Mutating a nanobody against PhnO

The target is the PhnO protein from Enterobacteriaceae: MLCDIQRADITHSDVIYALVCELKQATFDRDAFDVGLAANLRDANYHLALAWLDGKPVGLISLHLQFHLHHANWIGEIQELVVMPDARSAGVGKGLLNWAQTVAQQHGAEMTELSTNVKRIDAHRFYRREGYEPSHVRFTKPL

The starting binder is this nanobody: QVQLQESGGGLVQPGGSLRLSCAASGTLSDINVLGWYRQAPGKERELVASIFLSGNTKYAESVEGRFTISRDNVKNTLYLQMNSLKPEDTAMYYCRDPTRRSWGQGTQVTVSS

Folding the sequences together gives this model.
């Protein structure tokens, strides 16, 4: 089964919002979300794609390209990746990762990277299967 | 544009049950994220229950285990089943598509003996 992966734009804001809500299992202030989404979509280094099966939205990936001084090169960070539960066996996640990898490679980036919650064991298995190594620990502090 | 209208509120004794309904003027299945909110007198509006694109649900701690959000795309209606009602559940209840900025009139739930 093939999914259709296409670059998102602001006209997709309702679908993007719903998929990010699905990822977080939470809702957000919609005005703040829309302002941030618009700013991200105007950034040439931000790349956002949607996956569709049979005309229904089944997934989303975001990629932010940044120059990392300690690499002396561009790195692609995947900030969001969500696949609808009923579409996970259809290879949607791998397709979205391949899309992001292609974009990063075309930019000349050295690698892609991501962080995931330590409690998301299914996500950890998926990323390891897709070639990601858990090489770092992420620390957070509320402000 | 789908419009949502609440109904099913009323007066009920503690421990009782009510089922709130939220009728859509368009096709409910076109709305990806929905929620029930409530506002007690003198308090801020709070999220009570959410249903997401996948059908997954999430509840405020104060109602978890007692309230159930569901949607019926055939009847074009979102529901909130409220069991084991307490006086603290007394509030005006609203259903909402969080992609919208406006609120409806709501439906009043009063839990009192």
């Amino acid at each position: 089964m093939l999914c259709d992966i296409q670059r998102a734009d602001i006209t997709h804001s309702d679908v993007i919002y719903a998929l990010v809500c699905e990822l977080k299992q939470a809702t957000f202030d919609r005005d703040a979300f829309d302002v941030g989404l618009a700013a991200n979509l105007r950034d040439a280094n931000y790349h956002l794609a949607l996956a569709w099966l049979d005309g229904k939205p089944v997934g989303l990936i975001s990629l932010h390209l940044q120059f990392h001084l300690h690499h002396a090169n561009w790195i692609g960070e995947i900030q969001e990746l969500v696949v609808m539960p009923d579409a996970r066996s259809a290879g949607v996640g791998k397709g979205l990762l391949n899309w992001a990898q292609t974009v990063a490679q075309q930019h000349g980036a050295e690698m892609t990277e991501l962080s995931t919650n330590v409690k998301r064991i299914d996500a950890h298995r998926f990323y390891r299967r897709e070639g990601y190594e858990p090489s770092h620990v992420r620390f957070t502090k509320p402000l | 544009q789908v419009q949502l209208q609440e109904s099913g509120g009323g007066l009920v004794q503690p421990g009782g049950s009510l089922r709130l309904s939220c009728a859509a003027s368009g096709t409910l299945s076109d709305i990806n994220v929905l929620g029930w909110y409530r506002q007690a007198p003198g308090k801020e509006r709070e999220l009570v229950a959410s249903i997401f694109l996948s059908g997954n649900t999430k509840y405020a701690e104060s109602v978890e285990g007692r309230f159930t959000i569901s949607r019926d795309n055939v009847k074009n209606t979102l529901y909130l089943q409220m069991n084991s009602l307490k006086p603290e559940d007394t509030a005006m209840y609203y259903c909402r598509d969080p992609t919208r900025r406006s609120w409806g009139q709501g439906t009043q739930v009063t839990v009192s003996s």

All structures and binding effects described here are computed predictions, not measurements.

The first mutant is S54->T, in the binder's CDR2 loop. The serine makes both side-chain and backbone hydrogen bonds with target E22 and rests against target P85. With threonine, predicted binding is far weaker. No reliable pose emerges, but since threonine keeps a hydroxyl, its extra methyl group may be hard to accommodate.

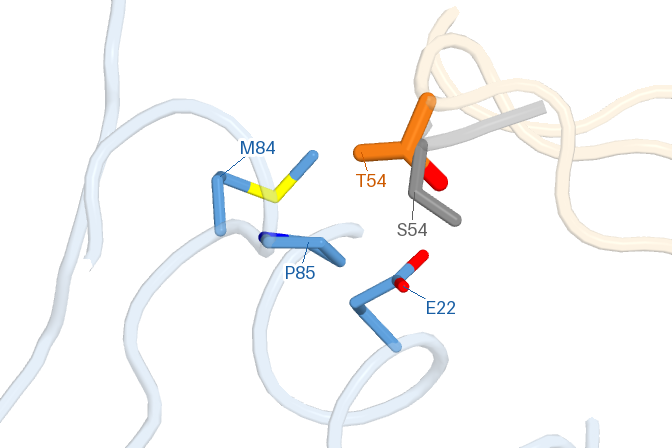
S54->T is laid onto the earlier design's pose, with the old side chain in gray, the new one in orange and target E22, M84 and P85 in blue. The close-ups each come from a single predicted structure, whose polar contacts are dashed; the discussion ignores those that don't recur across predictions.

Again from the starting design, S54->A removes the hydroxyl that bonds to target E22. The mutant ranks far worse and cannot be placed on the target with confidence. Alanine should fit wherever serine does, so the missing hydrogen bond is the likely cost.

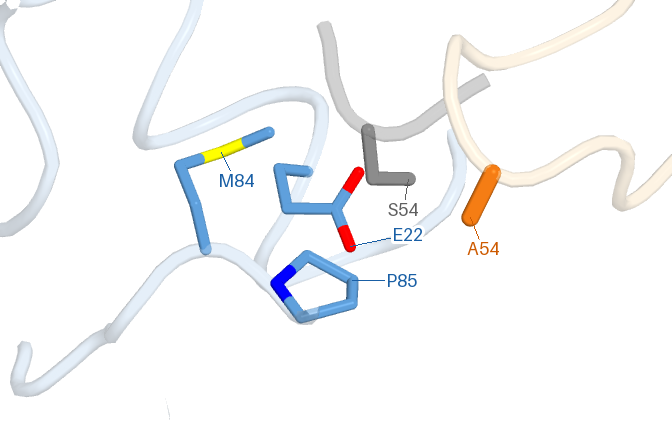
S54->A is shown with target E22, M84 and P85.

S54->W puts a large aromatic group where serine meets target E22 and P85. This is expected to hurt badly. The binding mode becomes uncertain, plausibly because tryptophan lacks the hydroxyl and needs much more room.

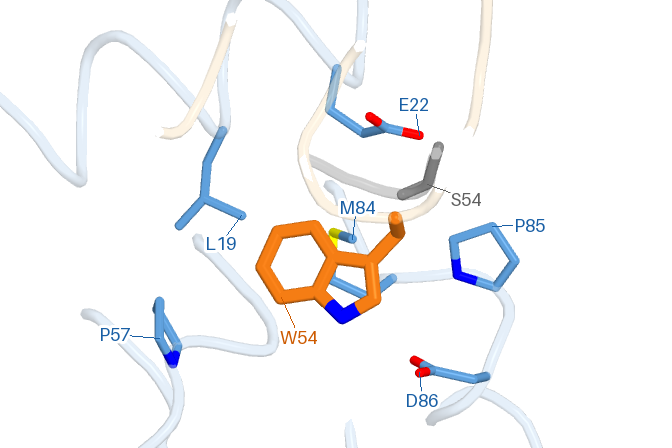
S54->W is overlaid on the earlier pose among target L19, E22, P57, M84, P85 and D86.

S54->I offers target E22 and P85 a branched hydrocarbon in place of the serine. Predicted binding is much weaker, with no dependable structure to inspect. Isoleucine adds bulk and removes the hydroxyl, and the substitutions together suggest that this position needs to be both small and able to hydrogen-bond.

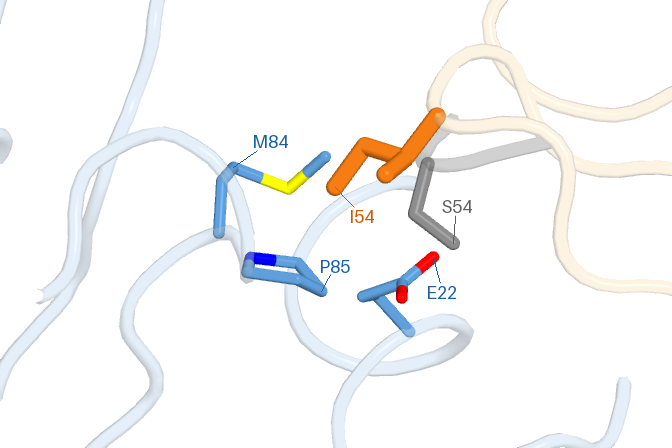
S54->I is overlaid on the earlier pose beside target E22, M84 and P85.

Further along CDR2, N56->S shortens an asparagine that only grazes target E22 and Q25. The mutant ranks better and becomes the working design. Binder S56 forms a hydrogen bond with target Q25, probably because the shorter side chain sets its polar group at a more suitable distance.

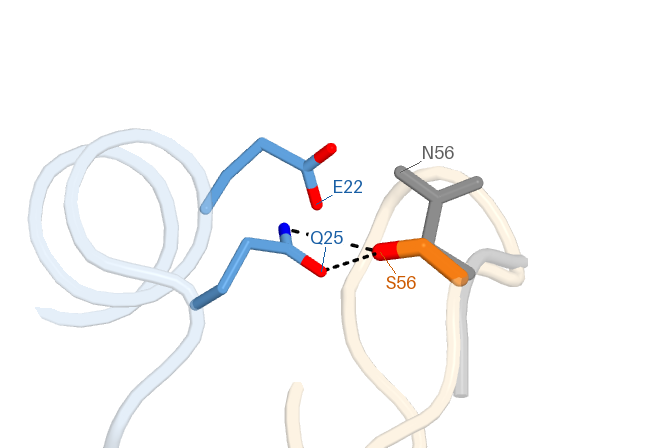
N56->S is shown with target E22 and Q25.

In CDR1, V33->H replaces a valine that lies against target A18 and C21. Predicted binding is far weaker than for the working design, and no trustworthy pose is found. Those small, largely nonpolar residues on a target helix probably suit a compact hydrophobic partner better than a larger, polar ring.

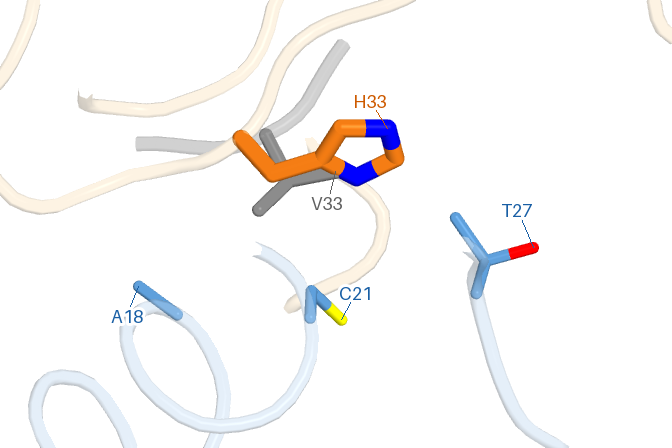
V33->H is shown with target A18, C21 and T27.

P98->I changes a CDR3 proline that, in the working design, makes only glancing contact with target Y17, T27 and R30. The mutation is expected to help, and it joins S56 in the working design. Isoleucine packs against target Y17 and T27, apparently filling space that proline left open. Contacts also appear between binder L53 and target A18, binder T99 and target D14, and binder R101 and target R30, so some of the benefit may come from a wider settling of the interface.

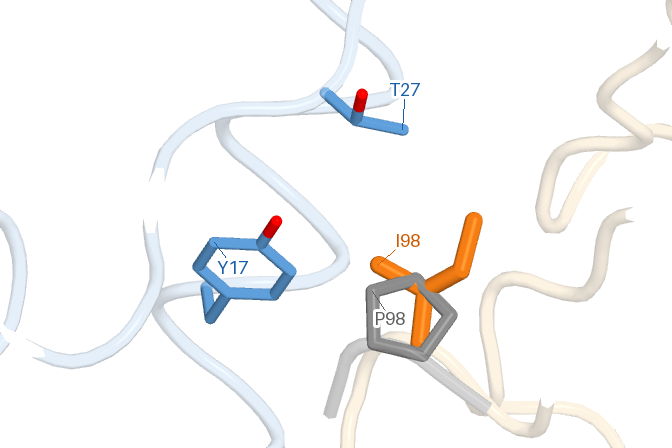
P98->I is shown with target Y17 and T27.

Back in CDR2, F52->M exchanges the ring that covers target C21, Q25 and A26 for a flexible hydrophobic chain. This mutant ranks worse. Methionine reaches the same residues, and binder K58 gains a contact with target Q25, so the contacts alone do not explain the drop. A flat, rigid ring may simply fit this patch more closely.

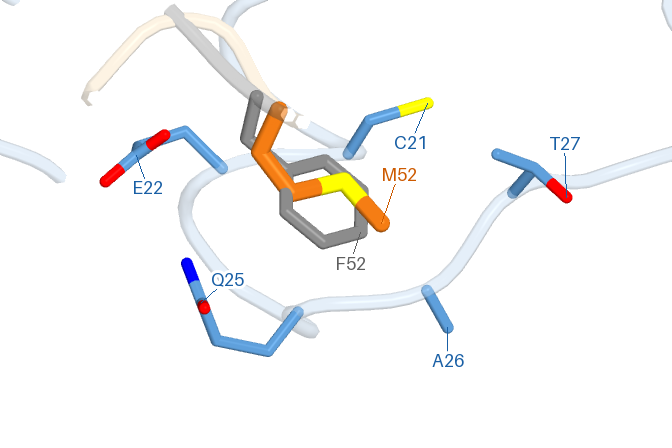
F52->M is shown with target C21, E22, Q25, A26 and T27.

F52->E brings a negative charge to the spot where phenylalanine meets target C21, Q25 and A26. Predicted binding weakens sharply, and the pose is unresolved. A carboxylate is costly to shield from water, and here it may also be repelled by target E22.

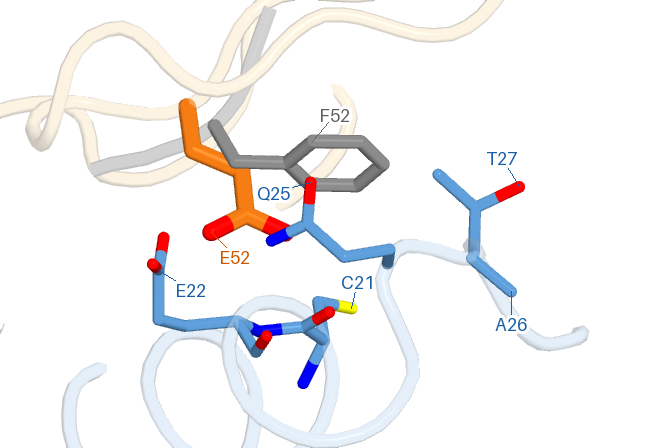
F52->E is laid onto the earlier pose with target C21, E22, Q25, A26 and T27.

F52->N swaps the same ring, over target C21, Q25 and A26, for a neutral amide. It ranks far worse and yields no convincing complex. Because asparagine is uncharged, lost hydrophobic surface is a more likely common cause than charge alone.

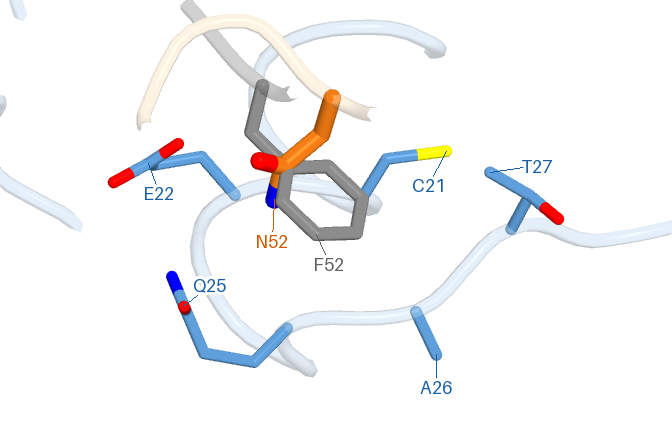
F52->N is shown with target C21, E22, Q25, A26 and T27.

S50->A takes the hydroxyl from a CDR2 serine that just brushes target T27. Predicted binding is essentially unchanged, and the working design keeps its serine. Alanine makes the same marginal contact, which suggests that this hydroxyl, unlike that of binder S54, contributes little.

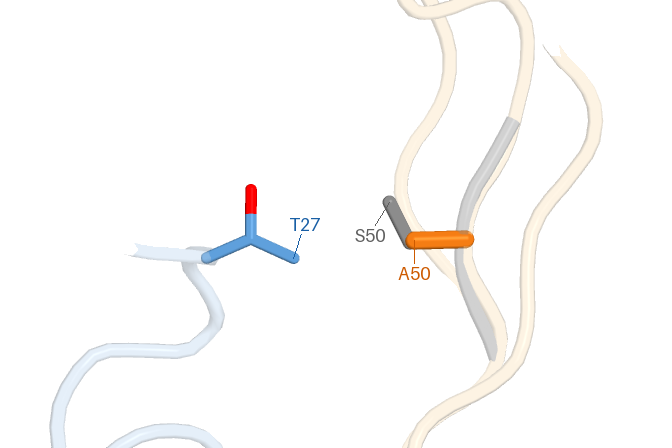
S50->A is shown with target T27.

In CDR3, T99->V replaces a threonine that sits against target D14 and makes a backbone hydrogen bond with target R30. Predicted binding is stronger, so V99 is carried forward with S56 and I98. Valine keeps both interactions and adds packing on target Y17, whose ring probably prefers a methyl group to a hydroxyl here. Binder R100 also gains a salt bridge with target D14, which may contribute, while binder L53 loses its contact with target A18.

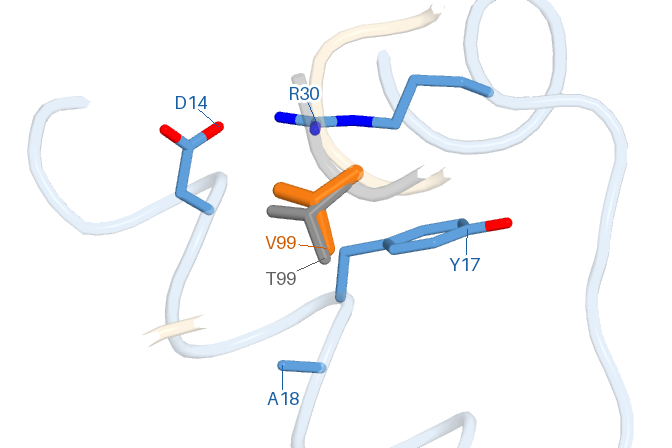
T99->V is shown with target D14, Y17, A18 and R30.

R100->W substitutes an aromatic side chain for the CDR3 arginine now paired with target D14. The change is expected to hurt a great deal. Tryptophan hardly reaches target D14, and binder V99 no longer packs against target Y17. The likely reason is that neutral bulk cannot replace the charge pair and also disturbs its neighbor.

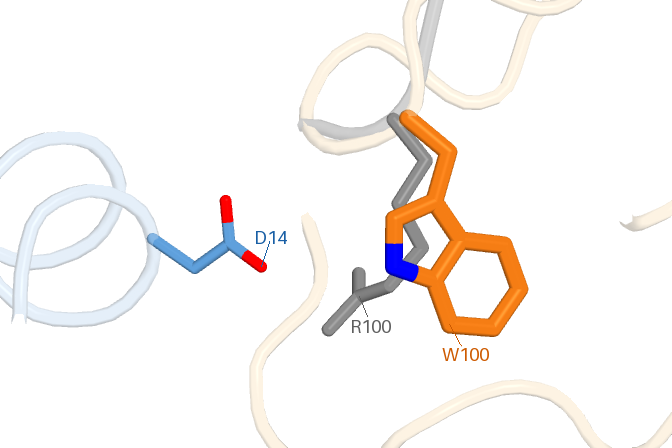
R100->W is shown with target D14.

S50->F enlarges the binder serine that lies at the edge of contact with target T27. The mutant ranks worse than the working design. Phenylalanine does pack against target T27, and binder R101 is no longer close to the like charge of target R30, but the salt bridge from binder R100 to target D14 disappears. That loss may outweigh the gains, so a new contact has to be judged together with changes elsewhere.

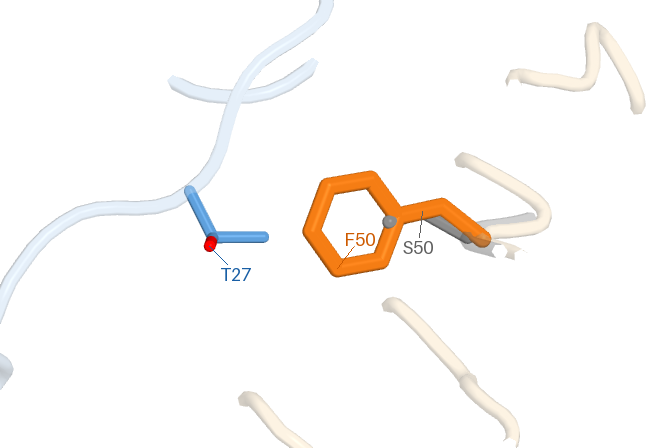
S50->F is shown with target T27.

F52->S leaves a small polar group where the binder's ring lies across target C21, Q25 and A26. Much weaker binding is predicted, with no credible pose. As with the other replacements here, losing the broad nonpolar face is the probable cause.

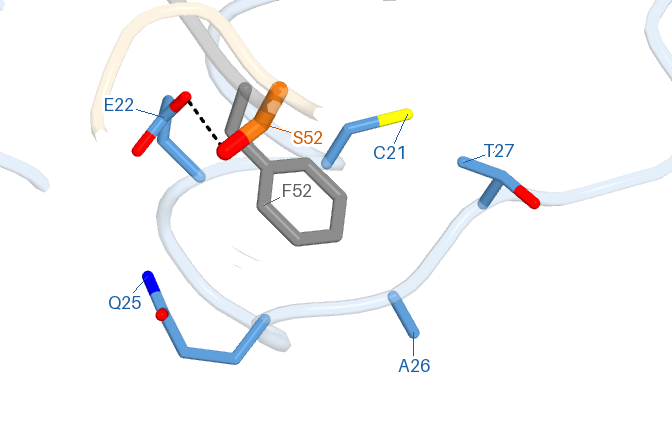
F52->S is shown with target C21, E22, Q25, A26 and T27.

S54->T is now made in the working design carrying S56, I98 and V99, where the serine still bonds to target E22 and touches target P85. It ranks far worse. This time there is a pose to read: threonine keeps the hydrogen bonds and packs against target E22, M84 and P85, while binder R100 loses its salt bridge with target D14. The added methyl may shift the binder enough to upset CDR3, although the local contacts do not account for so large a drop.

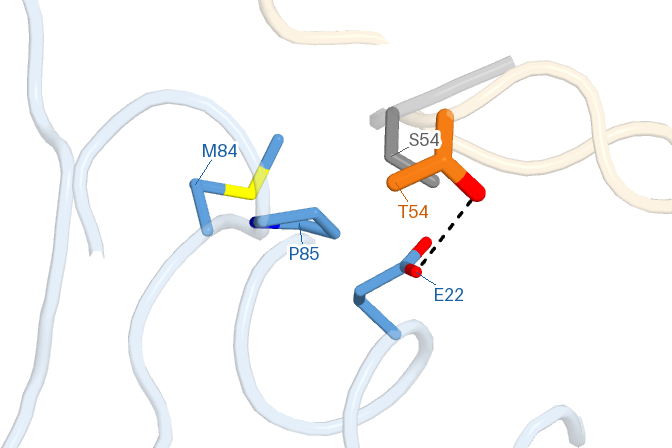
S54->T is shown with target E22, M84 and P85.

The best design overall is N56->S/P98->I/T99->V, which ranks far better than the start and has a confidently predicted interface. Its sequence is: QVQLQESGGGLVQPGGSLRLSCAASGTLSDINVLGWYRQAPGKERELVASIFLSGSTKYAESVEGRFTISRDNVKNTLYLQMNSLKPEDTAMYYCRDIVRRSWGQGTQVTVSS

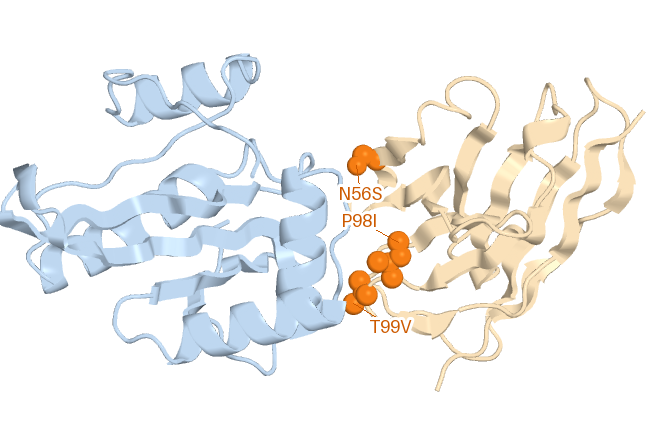
The whole final complex is shown with the target in pale blue, the binder in pale orange and the side chains that differ from the start as orange spheres.

Against this target, the predictions favor a binder with a closely fitted CDR2. Binder position 52 does best with phenylalanine over target C21, Q25 and A26, and positions 54 and 56 with serines that hydrogen-bond to target E22 and Q25, respectively. In CDR1, the compact binder V33 suits target A18 and C21. In CDR3, the predictions favor branched hydrophobic residues at 98 and 99 against target Y17, followed by an arginine at 100 to pair with target D14.

Other contacts support the final model but are untested by mutation. Binder I31 lies on target V15 and P57, binder L53 on target L19 and M84, and binder K58 on target Q25, while binder R101 forms salt bridges with target D31 and D34.

On the binder, the predictions argue against polar or charged residues at 52, and less strongly against methionine there. They also disfavor added bulk or a missing hydroxyl at 54, histidine at 33, phenylalanine at 50 and tryptophan at 100. Extra packing is favored where it leaves the hydrogen bonds to target E22 and the salt bridge to target D14 intact.